# Substitutions in a minibinder against a Bacillaceae peroxiredoxin

The target is a peroxiredoxin from Bacillaceae, or possibly one domain of it.

Target sequence: MYDLQLGDQVPNFKLPTISKETYSFEEQKNNHITAWHLIVFFRGSWCPYCIKTLKDIGNHMETFRKMDIRVAAIAAENQKTLKQMAEHESLSFPVLVDEFFTVLDAFGVFTHKTGAPYEDHGAHGEPAYFLINEEGKLMYQQKQTGPFGRPSPLDLSATAQLIKKHLKNLPEE

Starting minibinder sequence: SRQRRLRRRYGRRLRREGRARLLAEGGRSEAEIQRTVEAMAEAMGLIVKHVFGPDASERDWATAVRRVVAMSDASLARILEVL

Co-folded model of the target and the binder:
């Protein structure tokens, strides 16, 4: 297992959405050639802090839209459970089903197999946030080994703005 | 092709690591180990095909091996049904 580094090409992937449609990250990049991508990994529908985070992101979607940032959220839960949560909370961005931890593992998201220190809800991932530019390259990551200390949507959008500003000011070779 | 070469290389790795994990757990006959390892190999191929796609990198193949070797028998049965 190895972590992604800044500037790495992140893995392409396909996952089912909660509506059982296929989400293809390759197609997202090909269809939105100027967009950046915020991929949010969360613990599961049973986590009230995760629900709050997803709702807060939902309430800031206009900010992300204006910055040309597309949002998707991923958890290692079955489709029915994730659908019930997303519909109950009226989430407007894609929620993806990674029931087998495949994309979590490809992105290096921390996972519990057993015996989580705060509580045990079986195997699950911990929060992680990946900001990916229009070329599919990693611009920022924040990965947690526990449920606390999450960035707000404002933190994420400000971080994206600072990175974009910094990149515009870099000298050309 | 490059994908066929990767499938052979990572298939050997998967069978070696999968067998080692199943032996360490104990409680399985040789026939059960062999059946489970073959299910793992099939699941690896399905993950690469359906999750990572036709241009899967070596990193993607390694991820598929790592995930599949860690799966319970129930998870293997589930993923083979779903994919």
């Amino acid at each position: 297992m190895y972590d992604l580094q800044l500037g790495d090409q992140v893995p392409n992937f396909k996952l089912p959405t909660i509506s059982k449609e296929t989400y293809s990250f390759e197609e997202q990049k090909n269809n939105h050639i100027t967009a950046w991508h915020l991929i949010v990994f969360f613990r599961g529908s049973w986590c009230p802090y995760c629900i709050k985070t997803l709702k807060d992101i939902g309430n800031h979607m206009e900010t992300f839209r204006k910055m040309d940032i597309r949002v998707a959220a991923i958890a290692a839960e079955n489709q029915k459970t994730l659908k019930q949560m997303a519909e109950h909370e009226s989430l407007s961005f894609p929620v993806l089903v990674d029931e087998f931890f495949t994309v979590l593992d490809a992105f290096g998201v921390f996972t519990h197999k057993t015996g989580a220190p705060y509580e045990d809800h079986g195997a699950h991932g911990e929060p992680a946030y990946f900001l990916i530019n229009e070329e599919g390259k990693l611009m920022y990551q924040q990965k947690q080994t526990g449920p606390f200390g999450r960035p707000s949507p404002l933190d994420l959008s400000a971080t994206a703005q600072l990175i974009k500003k910094h990149l515009k000011n870099l000298p050309e070779e | 092709s490059r994908q066929r070469r990767l499938r052979r290389r990572y298939g050997r790795r998967l069978r070696r690591e999968g067998r080692a994990r199943l032996l360490a757990e104990g409680g399985r006959s040789e026939a059960e180990i062999q059946r489970t390892v073959e299910a793992m190999a099939e699941a690896m191929g399905l993950i690469v095909k359906h999750v990572f796609g036709p241009d899967a990198s070596e990193r993607d193949w390694a991820t598929a091996v790592r995930r599949v070797v860690a799966m319970s028998d129930a998870s293997l049965a589930r993923i083979l049904e779903v994919l």

All structures and binding outcomes here come from computed predictions, and none is measured.

## Round 1: Arg5Ala and Ala20Glu

Together, Arg5Ala and Ala20Glu leave the modelled interaction about as strong as before. Both positions lie in binder helix 1 and make no consistent target contact in either version, which may explain why the change in charge is tolerated. The starting design remains the reference, the best design so far, on which each new variant is built and judged.

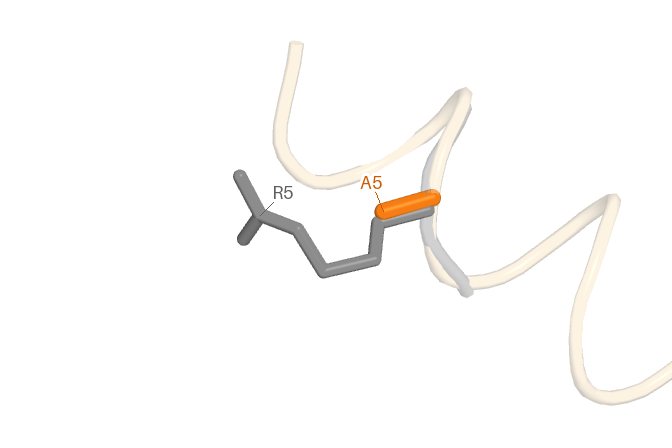
Arg5Ala, with the old side chain gray and the new one orange; target residues, blue in close-ups, are too distant to appear. These views use one predicted model apiece and draw its polar contacts as dashes; the text counts only contacts that most of the models share.

## Round 2: Ile47Ala

Ile47Ala gives a much poorer predicted binder and is dropped. Ile47, in binder helix 2, only grazes target Thr102, yet the alanine variant cannot be placed reliably on the target. So slight a contact does not explain the loss, though the larger side chain may support the binder's own fold.

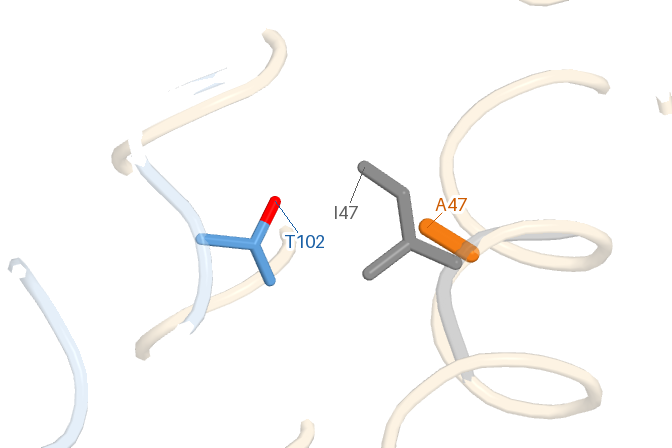
Ile47Ala, overlaid on the reference pose beside target Thr102.

## Round 3: Phe52Thr and Ile79Gln

With Phe52Thr and Ile79Gln, the modelled interaction gets much weaker, and neither is kept. In the reference, Phe52 of binder helix 2 rests against target Thr102 and Ala106, while Ile79 of helix 4 meets target Phe100. The variant has no dependable binding geometry, plausibly because polar groups replace hydrophobic ones, but the two effects cannot be separated.

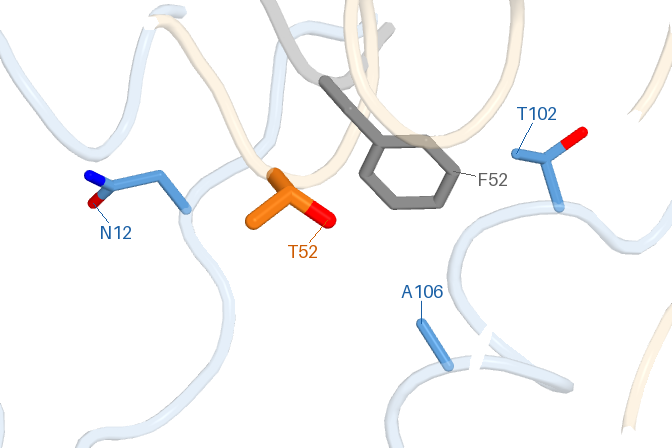
Phe52Thr with target Asn12, Thr102 and Ala106.

## Round 4: His50Asp and Arg67Tyr

The variant carrying His50Asp and Arg67Tyr is a far poorer predicted binder, so the reference stands. His50, in binder helix 2, only brushes target Lys14. Arg67, in binder helix 3, forms a salt bridge with target Asp105, lies against Phe101 and donates a hydrogen bond to the Phe100 backbone. Tyrosine cannot supply that charge pair, a likely reason for the variant's uncertain placement, although His50Asp may contribute.

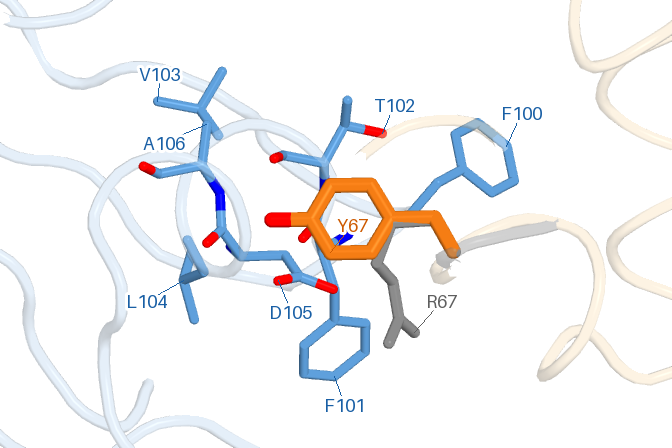
Arg67Tyr, overlaid on the reference pose near target Phe100, Phe101 and Asp105.

## Round 5: Arg67Gln

Arg67Gln alone makes the modelled interaction much weaker and is discarded. Glutamine can still donate hydrogen bonds, but it is shorter than arginine and neutral, and no convincing complex emerges. This suggests that the binder needs arginine's reach and charge to engage target Asp105 and the Phe100 backbone together.

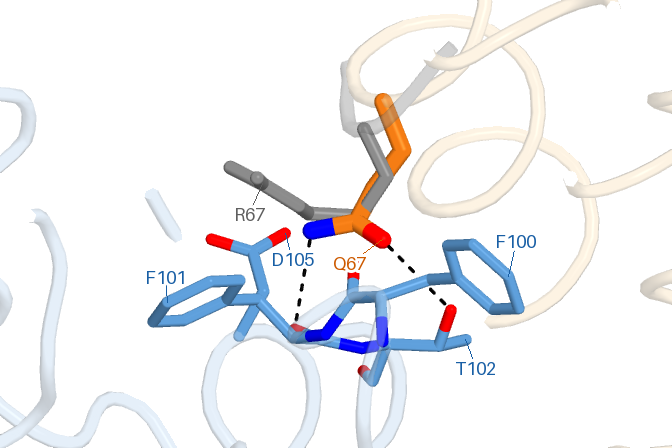
Arg67Gln with target Phe100, Phe101, Thr102 and Asp105.

## Round 6: Leu83Tyr

Leu83Tyr yields a better predicted binder, which becomes the reference. Position 83 is the binder's last residue and lies in a loop. Neither leucine nor tyrosine holds a persistent target contact in this comparison, so the contacts leave the gain unexplained.

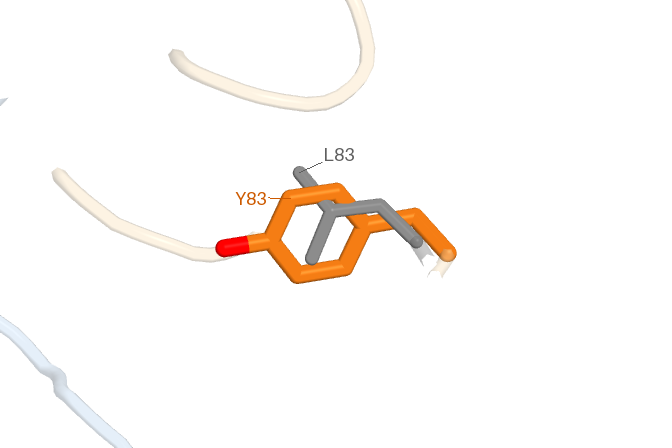
Leu83Tyr, with no target residue near enough to draw.

## Round 7: Arg59Trp

The modelled interaction gets weaker with Arg59Trp, which is not retained. Arg59, in binder helix 3, lies against target loop residues Tyr2 and Leu4. Tryptophan keeps both contacts and adds a hydrogen bond to the backbone of target Ala106, so the contacts alone do not account for the decline. A flexible, charged side chain may suit this site better than a rigid ring.

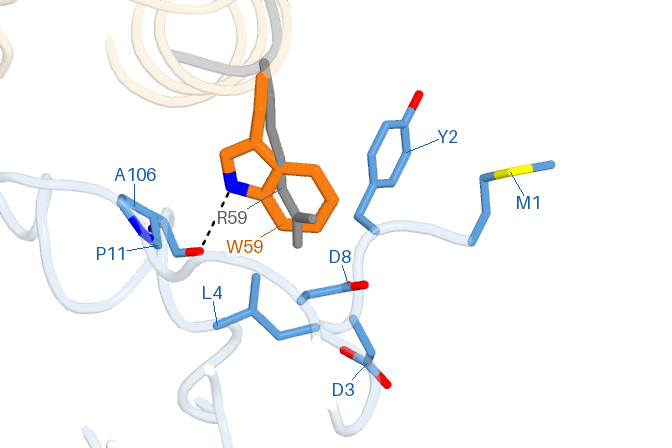
Arg59Trp among target residues including Tyr2, Leu4 and Ala106.

## Round 8: Ile47Val and Arg67Tyr

Combining Ile47Val with Arg67Tyr produces a much poorer predicted binder, and both are set aside. Valine trims a binder side chain that scarcely reaches target Thr102, while tyrosine removes the charge that pairs with target Asp105. The variant finds no reliable position. Given Arg67Gln, losing the arginine could suffice, and the effect of valine remains unknown.

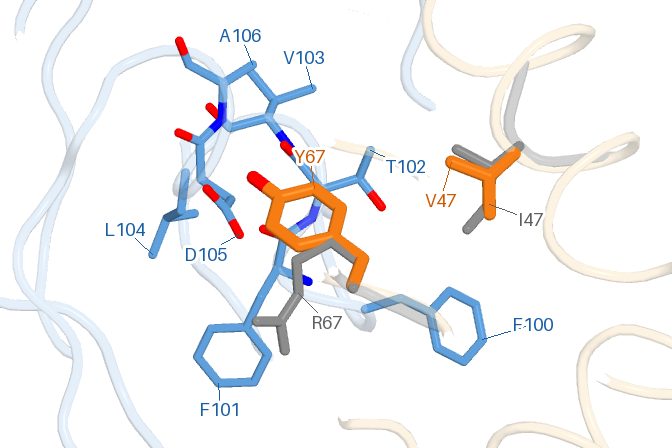
Arg67Tyr and Ile47Val, overlaid on the reference pose with target Phe100 through Ala106.

## Round 9: Thr63Lys

Thr63Lys greatly weakens the modelled interaction and is rejected. Thr63, in binder helix 3, sits against Asp105 and Ala106 on a target helix. Lysine could in principle pair with the aspartate, yet the bound arrangement becomes uncertain. Its long side chain may fit poorly here, or crowd positive charge beside binder Arg66 and Arg67.

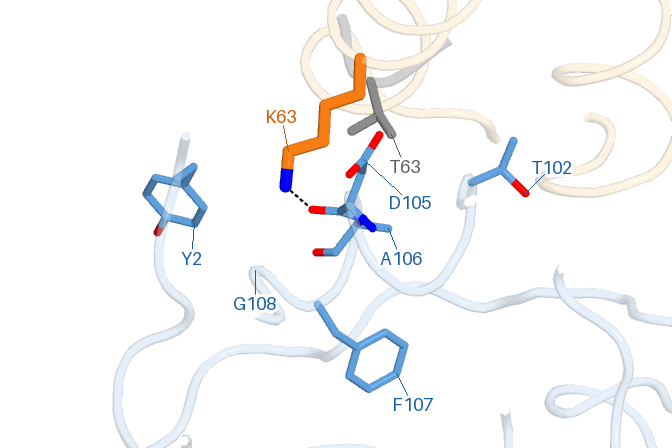
Thr63Lys among target residues including Thr102, Asp105 and Ala106.

## Round 10: Arg59Gln

The Arg59Gln variant is a much poorer predicted binder, leaving the reference unchanged. Where arginine meets target Tyr2 and Leu4, glutamine makes no lasting contact, and the binder shifts. Tryptophan preserves that packing and costs less, which suggests that a side chain large enough to reach the target's N-terminal loop matters.

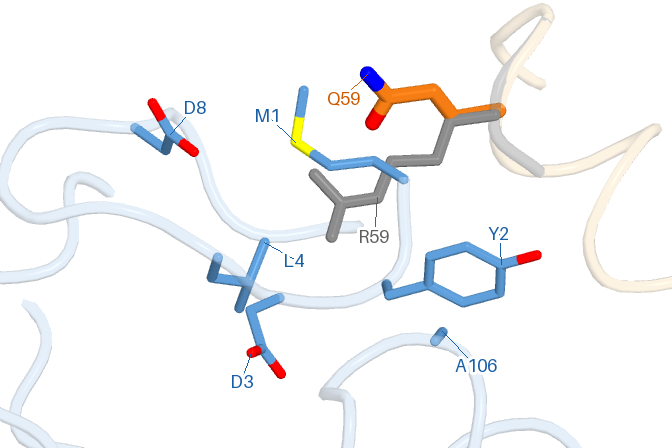
Arg59Gln among target residues including Tyr2, Leu4 and Asp8.

## Round 11: Ser57Lys and Ile79Ala

With Ser57Lys and Ile79Ala, the modelled interaction gets stronger, and both join Leu83Tyr in the reference. Binder loop position 57 has no stable target contact before or after, while Ala79 still touches target Phe100. Binder Tyr83 now also meets that ring, and Thr63 gains contact with target Thr102. Meanwhile, binder Arg59 leaves target Leu4, and Arg67 loses its hydrogen bond to the target backbone.

The smaller alanine may let the binder's C-terminal end settle around target Phe100, but neither substitution is tested alone, so neither can take the credit.

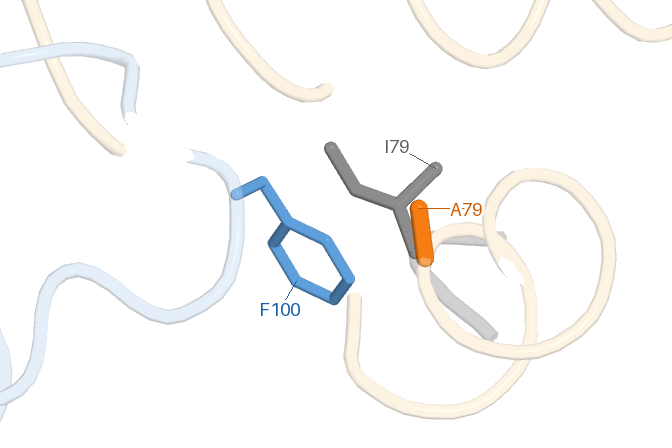
Ile79Ala beside target Phe100.

## Round 12: Val51Glu and Tyr83Trp

Val51Glu with Tyr83Trp makes a far poorer predicted binder, and the pair is dropped. Val51, in binder helix 2, contacts target Thr102 and shares a backbone-to-backbone hydrogen bond with target Lys14. The variant lacks a trustworthy pose. Glutamate may be costly to bury in valine's place, though the larger tryptophan could also disturb packing against target Phe100.

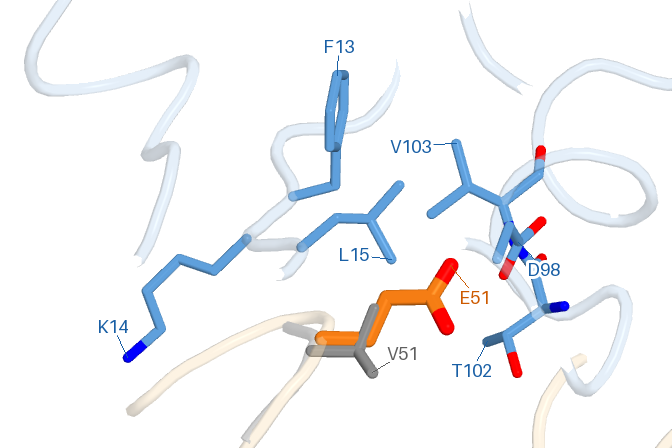
Val51Glu, overlaid on the reference pose near target Lys14, Asp98 and Thr102.

## Round 13: Val68Ala

Val68Ala gives a better predicted binder and is carried into the reference. The position follows Arg67 in binder helix 3, but neither valine nor alanine consistently touches the target. Direct contacts offer no explanation, although a smaller residue could alter how the binder's helices fit together.

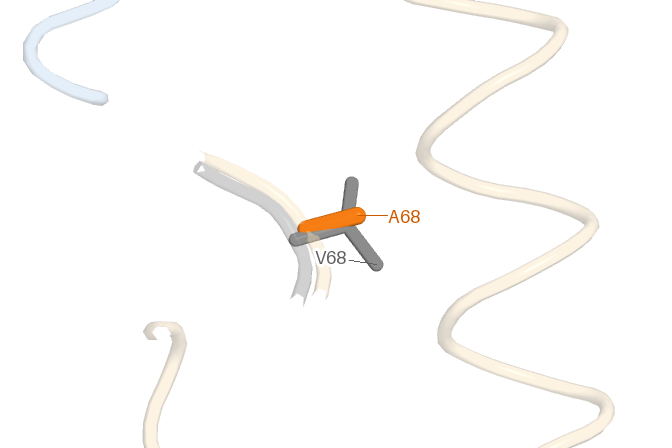
Val68Ala, with no target residue within drawing range.

## Round 14: Arg66Thr

The modelled interaction becomes much weaker with Arg66Thr, which is not kept. Arg66, in binder helix 3, forms a salt bridge with target Asp105, whereas the short, neutral threonine holds no target contact. The binder moves, losing the hydrogen bond from its Arg59 to the target Val10 backbone and the packing of its Thr63 against Asp105. The salt bridge thus appears to help position the helix.

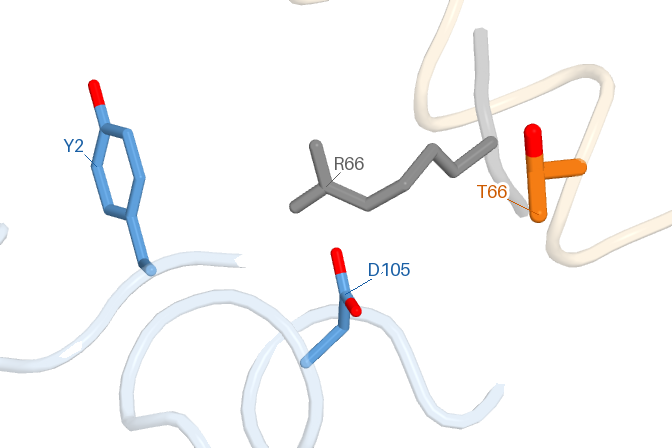
Arg66Thr with target Tyr2 and Asp105.

## Round 15: Arg66Tyr

Arg66Tyr also gives a much poorer predicted binder, so arginine stays. Tyrosine reaches target Met1 and Asp105 but forms no salt bridge. Binder Arg59 loses its packing against target Tyr2, as does binder Arg67 against target Thr102 and Asp105. Since both a small and a large neutral residue fare badly, charge probably matters more here than bulk.

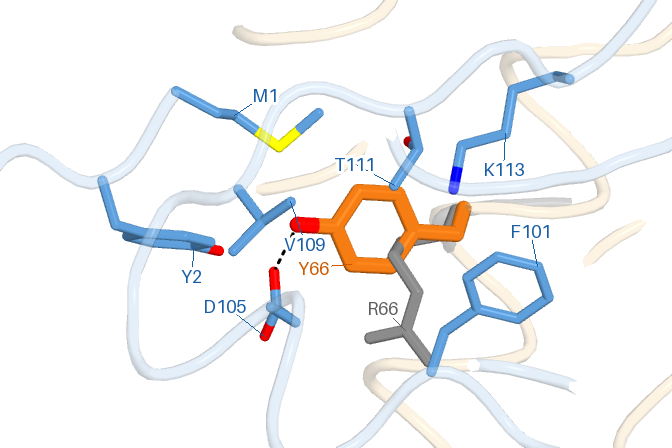
Arg66Tyr near target Met1, Tyr2 and Asp105, with the reference binder overlaid on the variant's pose.

## Round 16: Thr63His

Thr63His weakens the modelled interaction and is not adopted. Histidine keeps contact with target Asp105 and Ala106, adds a hydrogen bond to Asp105, and touches Tyr2 instead of Thr102. Binder Arg59 loses its own contact with Tyr2, perhaps displaced by the ring. The penalty is smaller than with lysine, but both results point to a site suited to a compact residue.

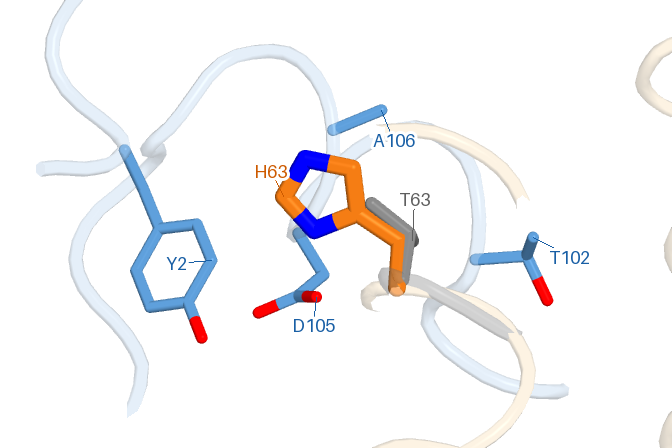
Thr63His with target Tyr2, Thr102, Asp105 and Ala106.

## Final design: Ser57Lys, Val68Ala, Ile79Ala and Leu83Tyr

The best design of the series is the reference from round 13, a much better predicted binder than the start. Its interface is modelled with confidence.

Final sequence: SRQRRLRRRYGRRLRREGRARLLAEGGRSEAEIQRTVEAMAEAMGLIVKHVFGPDAKERDWATAVRRAVAMSDASLARALEVY

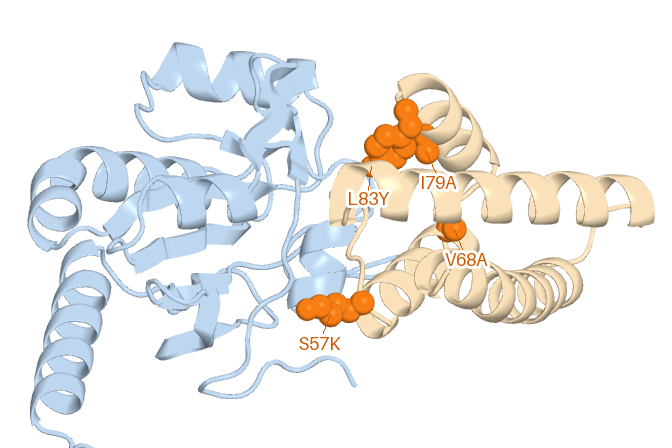
The whole final complex, with the target pale blue, the binder pale orange and side chains that differ from the start as orange spheres.

## What this target wants from a binder

The predictions favor two arginines on binder helix 3, Arg66 and Arg67, both paired with target Asp105. In the final model, Arg67 also hydrogen-bonds to the target Phe100 backbone. Binder position 63 does best with compact threonine against target Thr102, Asp105 and Ala106. Position 59 does best with a long arginine, which in the final model lies against target Tyr2 and Pro11 and bonds to the Gln9 and Val10 backbones.

Around this charged center, the models favor largely hydrophobic packing. Binder Val51 and Phe52 cover target Thr102, with Val51 also bonded to the target Lys14 backbone. Binder Met71, Arg78, Ala79, Val82 and Tyr83 gather around target Phe100, and Arg78 pairs with target Glu99. Tyr83 and Ala68 each improve predicted binding for reasons the contacts do not establish, while Lys57 and Ala79 are supported only as a pair.

The predictions argue against neutral replacements for binder Arg59, Arg66 or Arg67, larger residues at position 63, and alanine at position 47. Polar or charged residues at positions 51 and 52 also look unfavorable, although that evidence comes only from paired substitutions.